The target was an elongation factor EFG domain-containing protein from an Actinomycetes bacterium.

Target sequence: MAFKIAASMAFKKGVADASPIILEPIMELEISVPEEYMGDIIGDINSKRGKIISISAEKNNQLIKASVPQSETFNYAVDLKSMTQGRGIFRQKFSHYDELPHNLAEIIIEERKKQQDAE

Starting nanobody, numbered sequentially along its chain: QVQLQESGGGLVQPGGSLRLSCAASGRTEGILSASWFRQAPGKEREFVATAIWINGLAFYADSVQGRFTVSRDNAKNTVYLQMNSLKPEDTAVYYCAILVRYSPTSRERYWGQGTQVTVSS

Backbone model:
Amino acid sequence: MAFKIAASMAFKKGVADASPIILEPIMELEISVPEEYMGDIIGDINSKRGKIISISAEKNNQLIKASVPQSETFNYAVDLKSMTQGRGIFRQKFSHYDELPHNLAEIIIEERKKQQDAE
Amino acid sequence: QVQLQESGGGLVQPGGSLRLSCAASGRTEGILSASWFRQAPGKEREFVATAIWINGLAFYADSVQGRFTVSRDNAKNTVYLQMNSLKPEDTAVYYCAILVRYSPTSRERYWGQGTQVTVSS
């Protein structure tokens, strides 16, 4: 299970309201690619709801550090090799949990309700 | 099926400024990023700058940080490179590149033809 459910408290006039917040694991990626692929990597990371943390020169390549939701990283090795014609390499590690965007959280909450009702 | 056309290159003296434009036409729905690269004679193509299409956030090579600004106009499908404090080392053919997403599994990169920038006293 890649997601984590947490409760939050929202206080309104005279009413305590607990609503679920879904947390998703965020991975830190270190990506090394030839300079010509920088635009592709940056654009692709953004399309995966990622954020670029840093870019630095590394001998003959560029080193890109990024944070990317784990759900977007399962096929990254294949994606990276395809985008970089086999020349890109990467490492990844778990970084932290972050709040899942509301629209995606609503979908997951609704799917779990349907699954629970069917059981 | 995206065509890219760069313009705005030319001859300028050191310390001068130029503004490059890259207009995208064709099937341009789904642009993810727009980038500038450059290639000097006898050298490999190098990264200059990228703008993320949806929010305009920009990233730069160290060699141009603080002197160049990339921006885009979503309505015109155009990316710009404002180049200030130009140096002879900035002399190169400048290319724009656009990464386009057509489906969850299909992305393509398109290149322009290039525009010459010459910085010479």

All structures and binding outcomes below were predicted by computer, and none was measured.

The first step introduced T50D into CDR2 of the nanobody. The starting sequence, which served as the working design, could not be placed reliably on the target, so T50 had no assignable contacts. The mutation was predicted to leave the nanobody a poorer binder. The variant also lacked a dependable pose, and no contact could account for the decline.

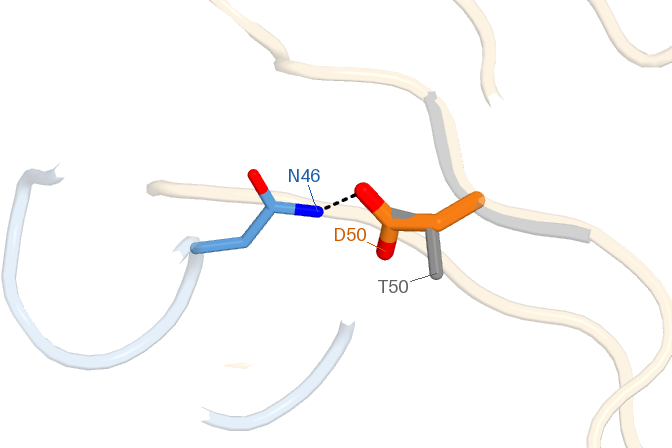
T50D near target N46, with the designs superposed; in the close-ups, old side chains are gray, new ones orange and target residues blue. These views use one predicted model apiece and draw its polar contacts as dashes; the discussion ignores those that don't recur across predictions.

The next step, L32D+L99K, replaced leucines in CDR1 and CDR3, neither with known partners, by charged residues. The pair likely disfavored complex formation. No binding mode emerged, so the cost of losing hydrophobic surface could not be separated from that of adding charge.

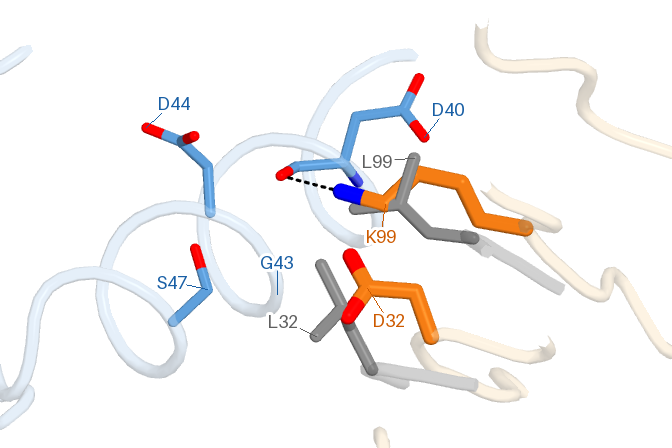
L32D+L99K with target D40, G43, D44 and S47.

L32T+T50A+F59L+R101E then altered all three loops, again at positions without established contacts. This variant was expected to bind less avidly than the working design. It reduced hydrophobic bulk and reversed a CDR3 charge, but its placement remained too uncertain to implicate either change.

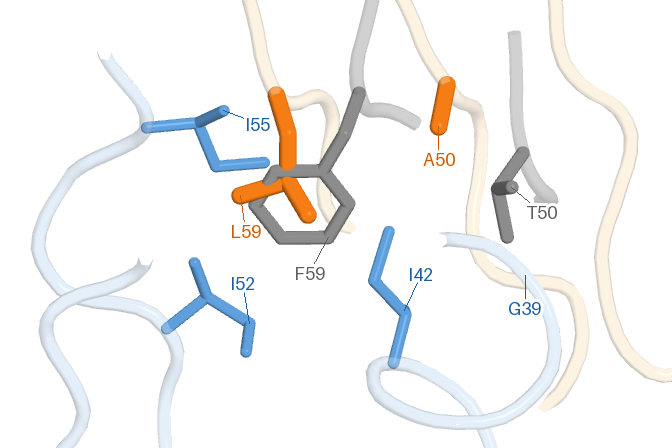
T50A and F59L with target G39, I42, I52 and I55.

L32A+F59I shortened the CDR1 leucine and exchanged the CDR2 aromatic ring for a branched aliphatic group, with the partners of both still unknown. Following these mutations, the target was predicted to be bound worse than by the working design. The complex stayed poorly defined and offered no explanation.

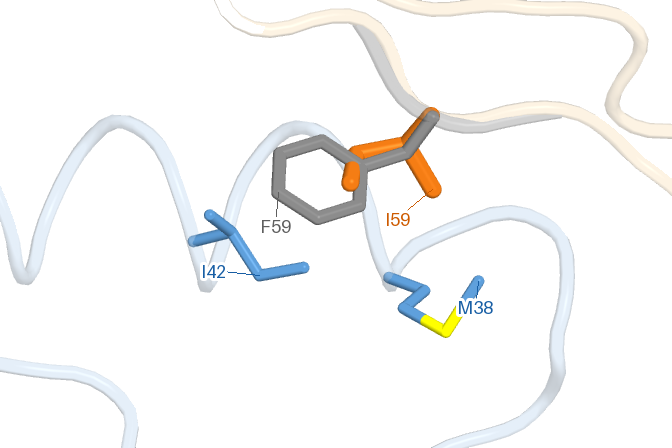
F59I with target M38 and I42, the designs superposed.

L32I+S35F+R101L+R109K changed CDR1 and CDR3 together, at residues that likewise had no defined contacts. Against the working design, the set was predicted to yield a weaker binder. Its added hydrophobic groups produced no credible pose, and the starting sequence was retained.

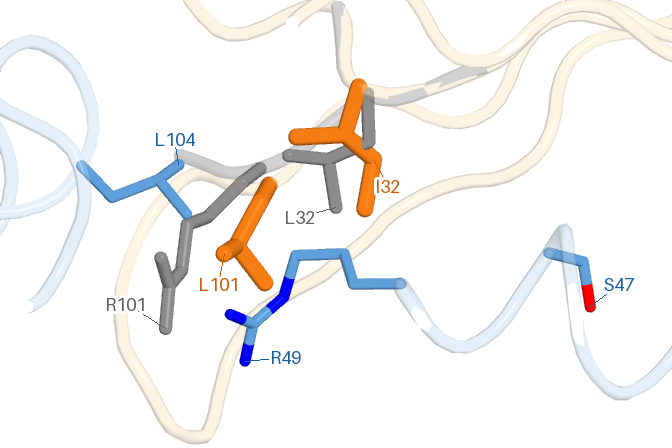
L32I and R101L with target S47, R49 and L104, the designs superposed.

I54S replaced a CDR2 isoleucine, whose surroundings in the complex were unknown, with a small polar residue. In the model, this mutation strongly favored complex formation, and the variant became the working design. A defined pose appeared in which S54 formed a hydrogen bond with N46, on a target helix. A compact hydroxyl group probably suited this amide better than a bulky hydrocarbon unable to hydrogen-bond. With the complex resolved, the roles of other nanobody residues could also be read.

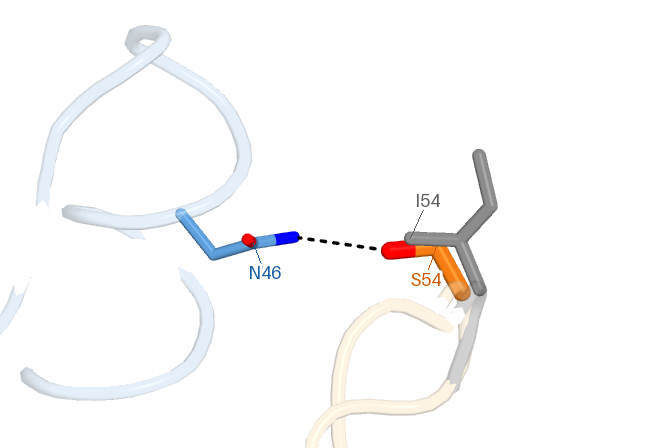
I54S with target N46.

The following step was I52L+L99E. In CDR2, I52 lay against target I42 and N46, while in CDR3, L99 rested on target D40 and G43. The variant was likely to bind far less avidly than the working design, and it no longer adopted a reliable pose. A glutamate beside target D40 would be expected to suffer charge repulsion, although the altered branching at nanobody position 52 may also have disturbed the fit.

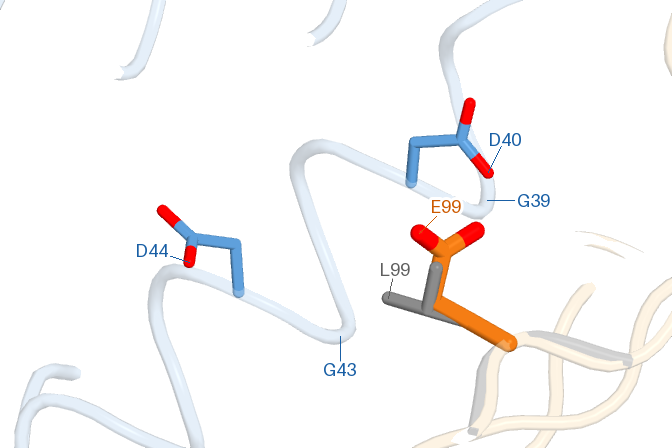
L99E with target G39, D40, G43 and D44, the designs superposed.

L32F+R109G changed L32, which covered target G43 and S47, and the CDR3 residue R109. This arginine formed a salt bridge with target D40, hydrogen-bonded to the backbone of E36 and lay along Y37 and D40. Following the substitutions, the target was predicted to be bound much worse, and the defined pose disappeared. Glycine could replace none of the arginine's interactions, which was a plausible cause, but the larger ring at position 32 was not examined alone.

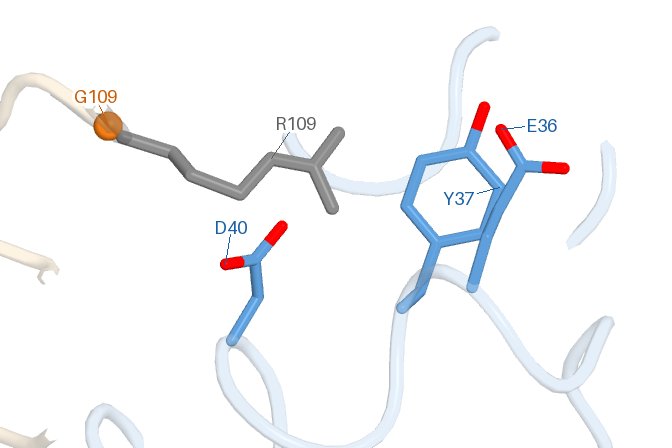
R109G with target E36, Y37 and D40, the designs superposed.

S33R+S54W+L99E+R107P involved several interface residues. S33 in CDR1 hydrogen-bonded to the backbone of target G39, S54 bonded to target N46, and L99 lay over target D40 and G43. R107 in CDR3 paired with target D44 and touched M83, close to the like charge of K48. The combination was predicted to make the nanobody a much poorer binder. No trustworthy pose remained. Crowding at the serine sites, an acid facing an acidic surface and the loss of a salt bridge could each have contributed.

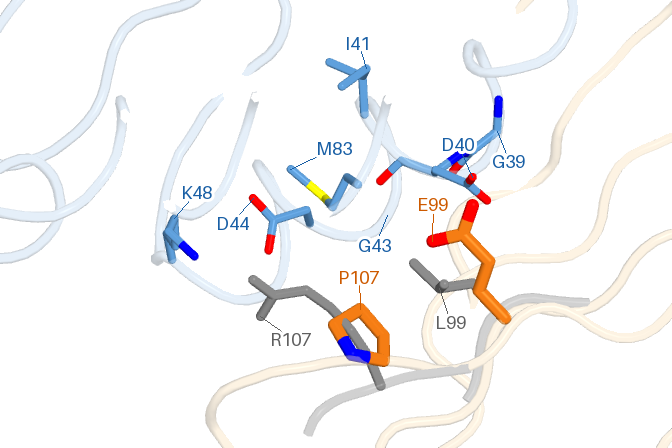
L99E and R107P with target G39, D40, I41, G43, D44, K48 and M83, the designs superposed.

L32Y+S35K+S54N+R107L came next. L32 contacted target G43 and S47, and S35 in CDR1 only grazed target G39, while S54 and R107 held their bonds to target N46 and D44, respectively. The set likely disfavored complex formation relative to the working design.

The nanobody took up a different pose. Y32 lay against target D40 and D44 and hydrogen-bonded to their backbones, K35 bonded to the target E36 backbone and paired with D40, and L107 rested on target S82 and M83. N54 had no stable partner. The new interactions apparently did not compensate for those of the earlier arrangement.

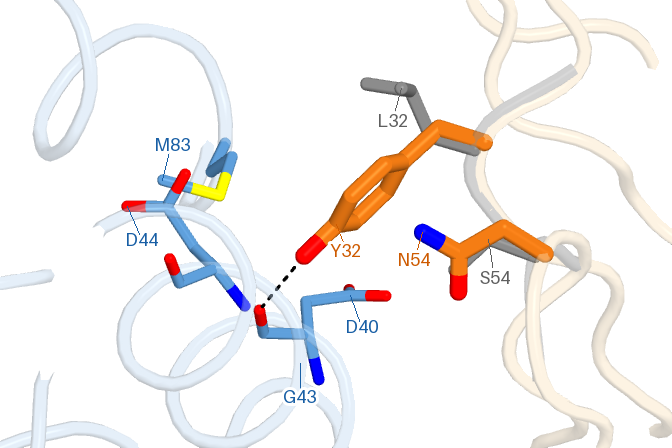
L32Y and S54N with target D40, G43, D44 and M83, the designs superposed.

A34G+L57E+V100R+E108K altered residues across the three loops, none of which touched the target consistently. The variant was expected to bind more avidly than the working design and replaced it. The new residues made no lasting contacts either, although nanobody R107 gained a hydrogen bond to target S47. Direct contacts therefore explained little. A more positive CDR3 may have complemented the acidic target surface, or the loops may have settled differently, but no individual mutation could be credited.

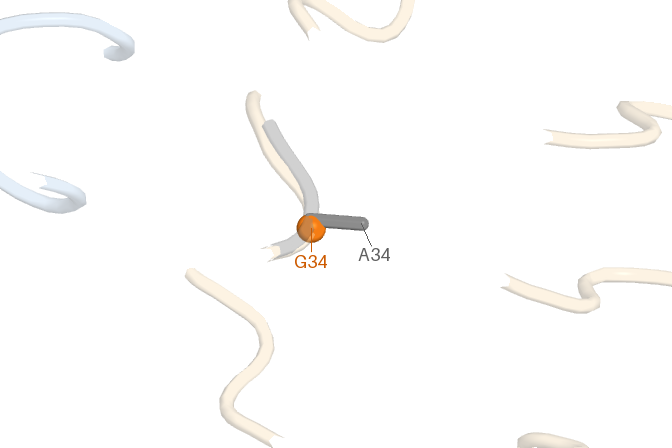
A34G, with no target residue near enough to be drawn.

S54H placed an imidazole ring where serine hydrogen-bonded to target N46. Following this mutation, the target was predicted to be bound worse than by the working design. H54 still formed a hydrogen bond with N46, so the presence of that bond did not account for the difference. Together with the earlier result for isoleucine, this suggested that small size mattered here as well as polarity.

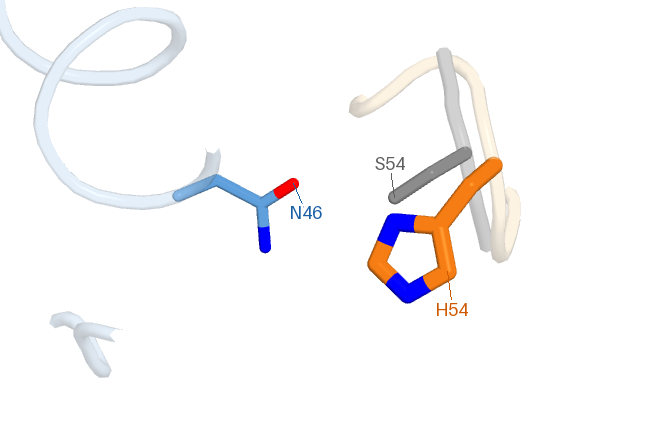
S54H with target N46.

The next step combined S33Y+T50E+F59M+R109F. S33 bonded to the target G39 backbone, T50 contacted target I42, and F59 lay against target I42 and the strand residues I52 and I55. R109 engaged target E36, Y37 and D40. These mutations were predicted to leave a far poorer binder, for which no reliable pose was found. Placing a charge against an isoleucine and removing the partner of target D40 were both plausible liabilities, as were the bulk of tyrosine and the loss of the ring at position 59.

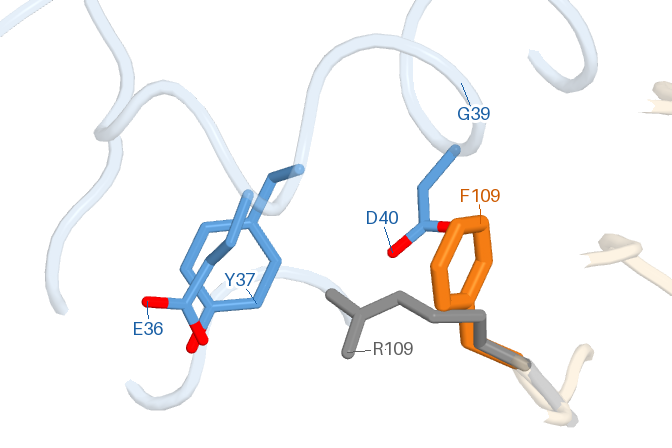
R109F with target E36, Y37, G39 and D40, the designs superposed.

L99F+R107K made two conservative changes in CDR3. L99 lay on target D40 and G43, and R107 formed a salt bridge with target D44 and a hydrogen bond with S47, near K48. The pair likely favored complex formation and was carried into the working design. F99 kept the contact with target D40 and reached M83, on another helical segment, in place of G43. K107 preserved the salt bridge, still near K48, without the bond to S47. An aromatic ring against methionine was a reasonable source of the gain, though the mutations were not separated.

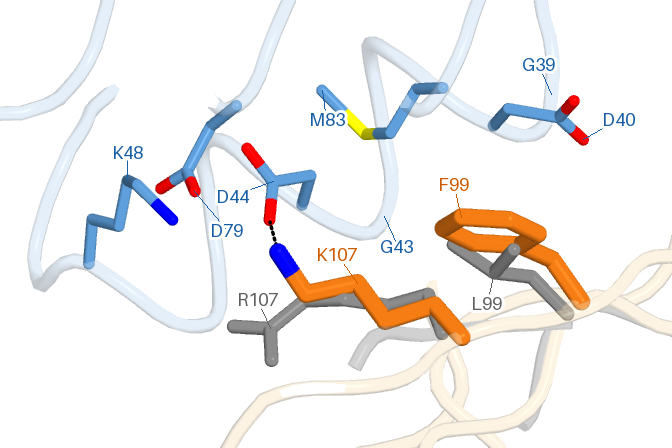
L99F+R107K with target G39, D40, G43, D44, K48, D79 and M83.

T50I replaced the hydroxyl of a threonine that fitted against target G39 and I42 with a larger, nonpolar group. The variant was likely to bind much less avidly than the working design. I50 retained contact only with target I42, and the pose shifted. Nanobody L32 lost target G43, S33 lost its bond to the G39 backbone, and nanobody I52 separated from target I42. Meanwhile, F99 met target G43, and nanobody E44 approached the like charge of target E36. The extra bulk probably prevented close approach to the helix at G39, with consequences across the interface.

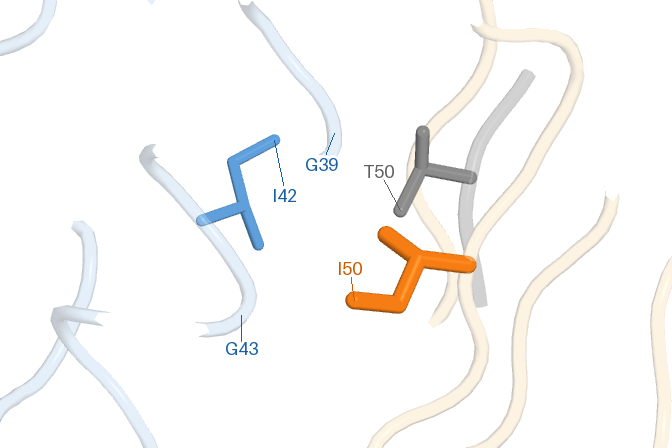
T50I with target G39, I42 and G43.

F99Y added a hydroxyl to the ring lying on target D40 and M83. Following this mutation, the target was predicted to be bound far worse than by the working design. Y99 kept both contacts and also touched target D44, while nanobody K107 gained a hydrogen bond to target S47 and T50 lost contact with target G39. The contacts alone did not explain so large a decline. The hydroxyl may have been buried without a good partner, or may have pushed the surfaces slightly apart.

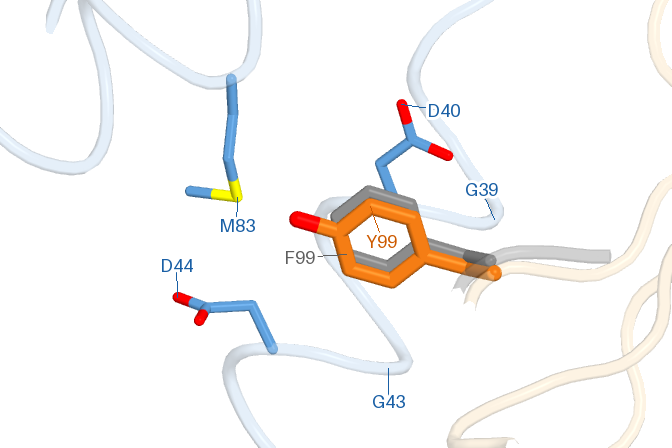
F99Y with target G39, D40, G43, D44 and M83.

S33L+I52V+F59Y+F99N changed the serine bonded to the target G39 backbone along with several packing residues. Nanobody I52 contacted target I42 and N46, F59 covered target I42, I52 and I55, and F99 lay on target D40 and M83. The set was predicted to leave the nanobody a much weaker binder, and its pose became indeterminate. Removing the serine hydroxyl while shrinking or adding polarity to the hydrophobic contacts probably undermined the fit, but the individual effects were unresolved.

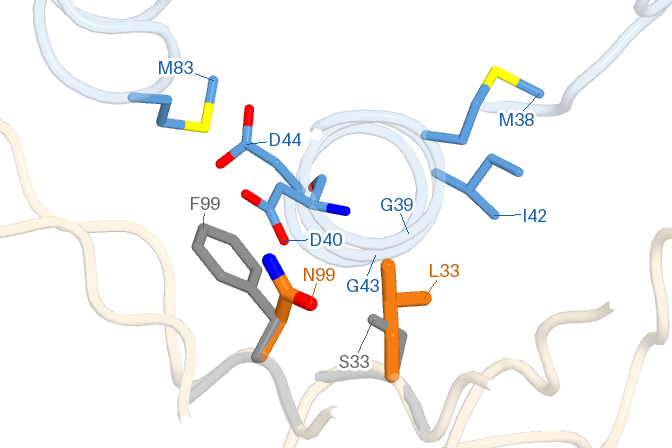
S33L and F99N with target M38, G39, D40, I42, G43, D44 and M83, the designs superposed.

R101K+K107R exchanged basic residues in CDR3, where R101 only brushed target S47 and K107 paired with target D44 near K48. The exchange likely left complex formation essentially unaffected, and the working design was kept. K101 had no persistent contact. R107, still close to target K48, formed salt bridges with D44 and D79 and touched M83. These additions brought no evident net benefit, suggesting that either basic residue could serve at position 107.

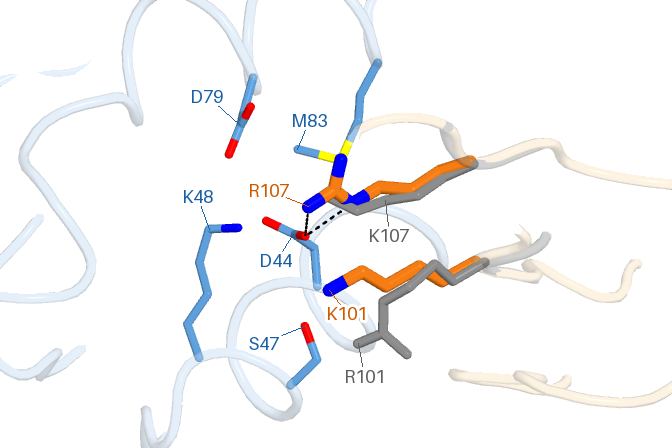
R101K+K107R with target D44, S47, K48, D79 and M83.

The best design overall carried A34G+I54S+L57E+L99F+V100R+R107K+E108K. It was predicted to bind far better than the starting nanobody, through a confidently modelled interface.

Final sequence: QVQLQESGGGLVQPGGSLRLSCAASGRTEGILSGSWFRQAPGKEREFVATAIWSNGEAFYADSVQGRFTVSRDNAKNTVYLQMNSLKPEDTAVYYCAIFRRYSPTSKKRYWGQGTQVTVSS

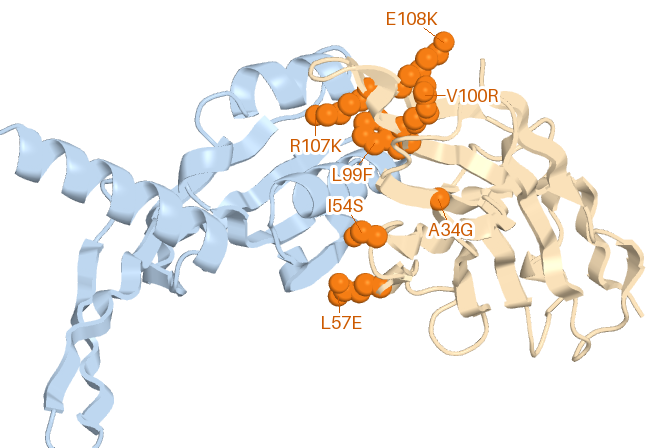
The final complex, with the target in pale blue, the nanobody in pale orange and side chains that differ from the start as orange spheres.

Overall, the predictions favored a binder that fitted closely along the helical target surface from E35 to K48. Small polar residues suited this fit, with nanobody S33 bonded to the target G39 backbone, T50 against target G39 and I42, and S54 bonded to target N46. Hydrophobic residues surrounded them: L32 on target G43 and S47, nanobody I52 on target I42 and N46, F59 on target I42, I52 and I55, and F99 on target D40 and M83. The target's D40 and D44 were matched by the positive charges of R109 and of lysine or arginine at position 107. The framework also took part, with F37 on target E36 and F47 on target E35 and M38, including a backbone hydrogen bond to E35. Like charges remained between nanobody E46 and target E35, and between nanobody K107 and target K48.

The clearest predicted preferences, drawn from single mutations, were for serine over isoleucine or histidine at nanobody position 54, threonine over isoleucine at 50, and phenylalanine over tyrosine at 99. Combined mutations argued less directly against an acid at 99, bulk at 33 and the loss of positive charge at 107 or 109. The predictions thus favored preserving a close fit and complementary charge over simply adding contacts.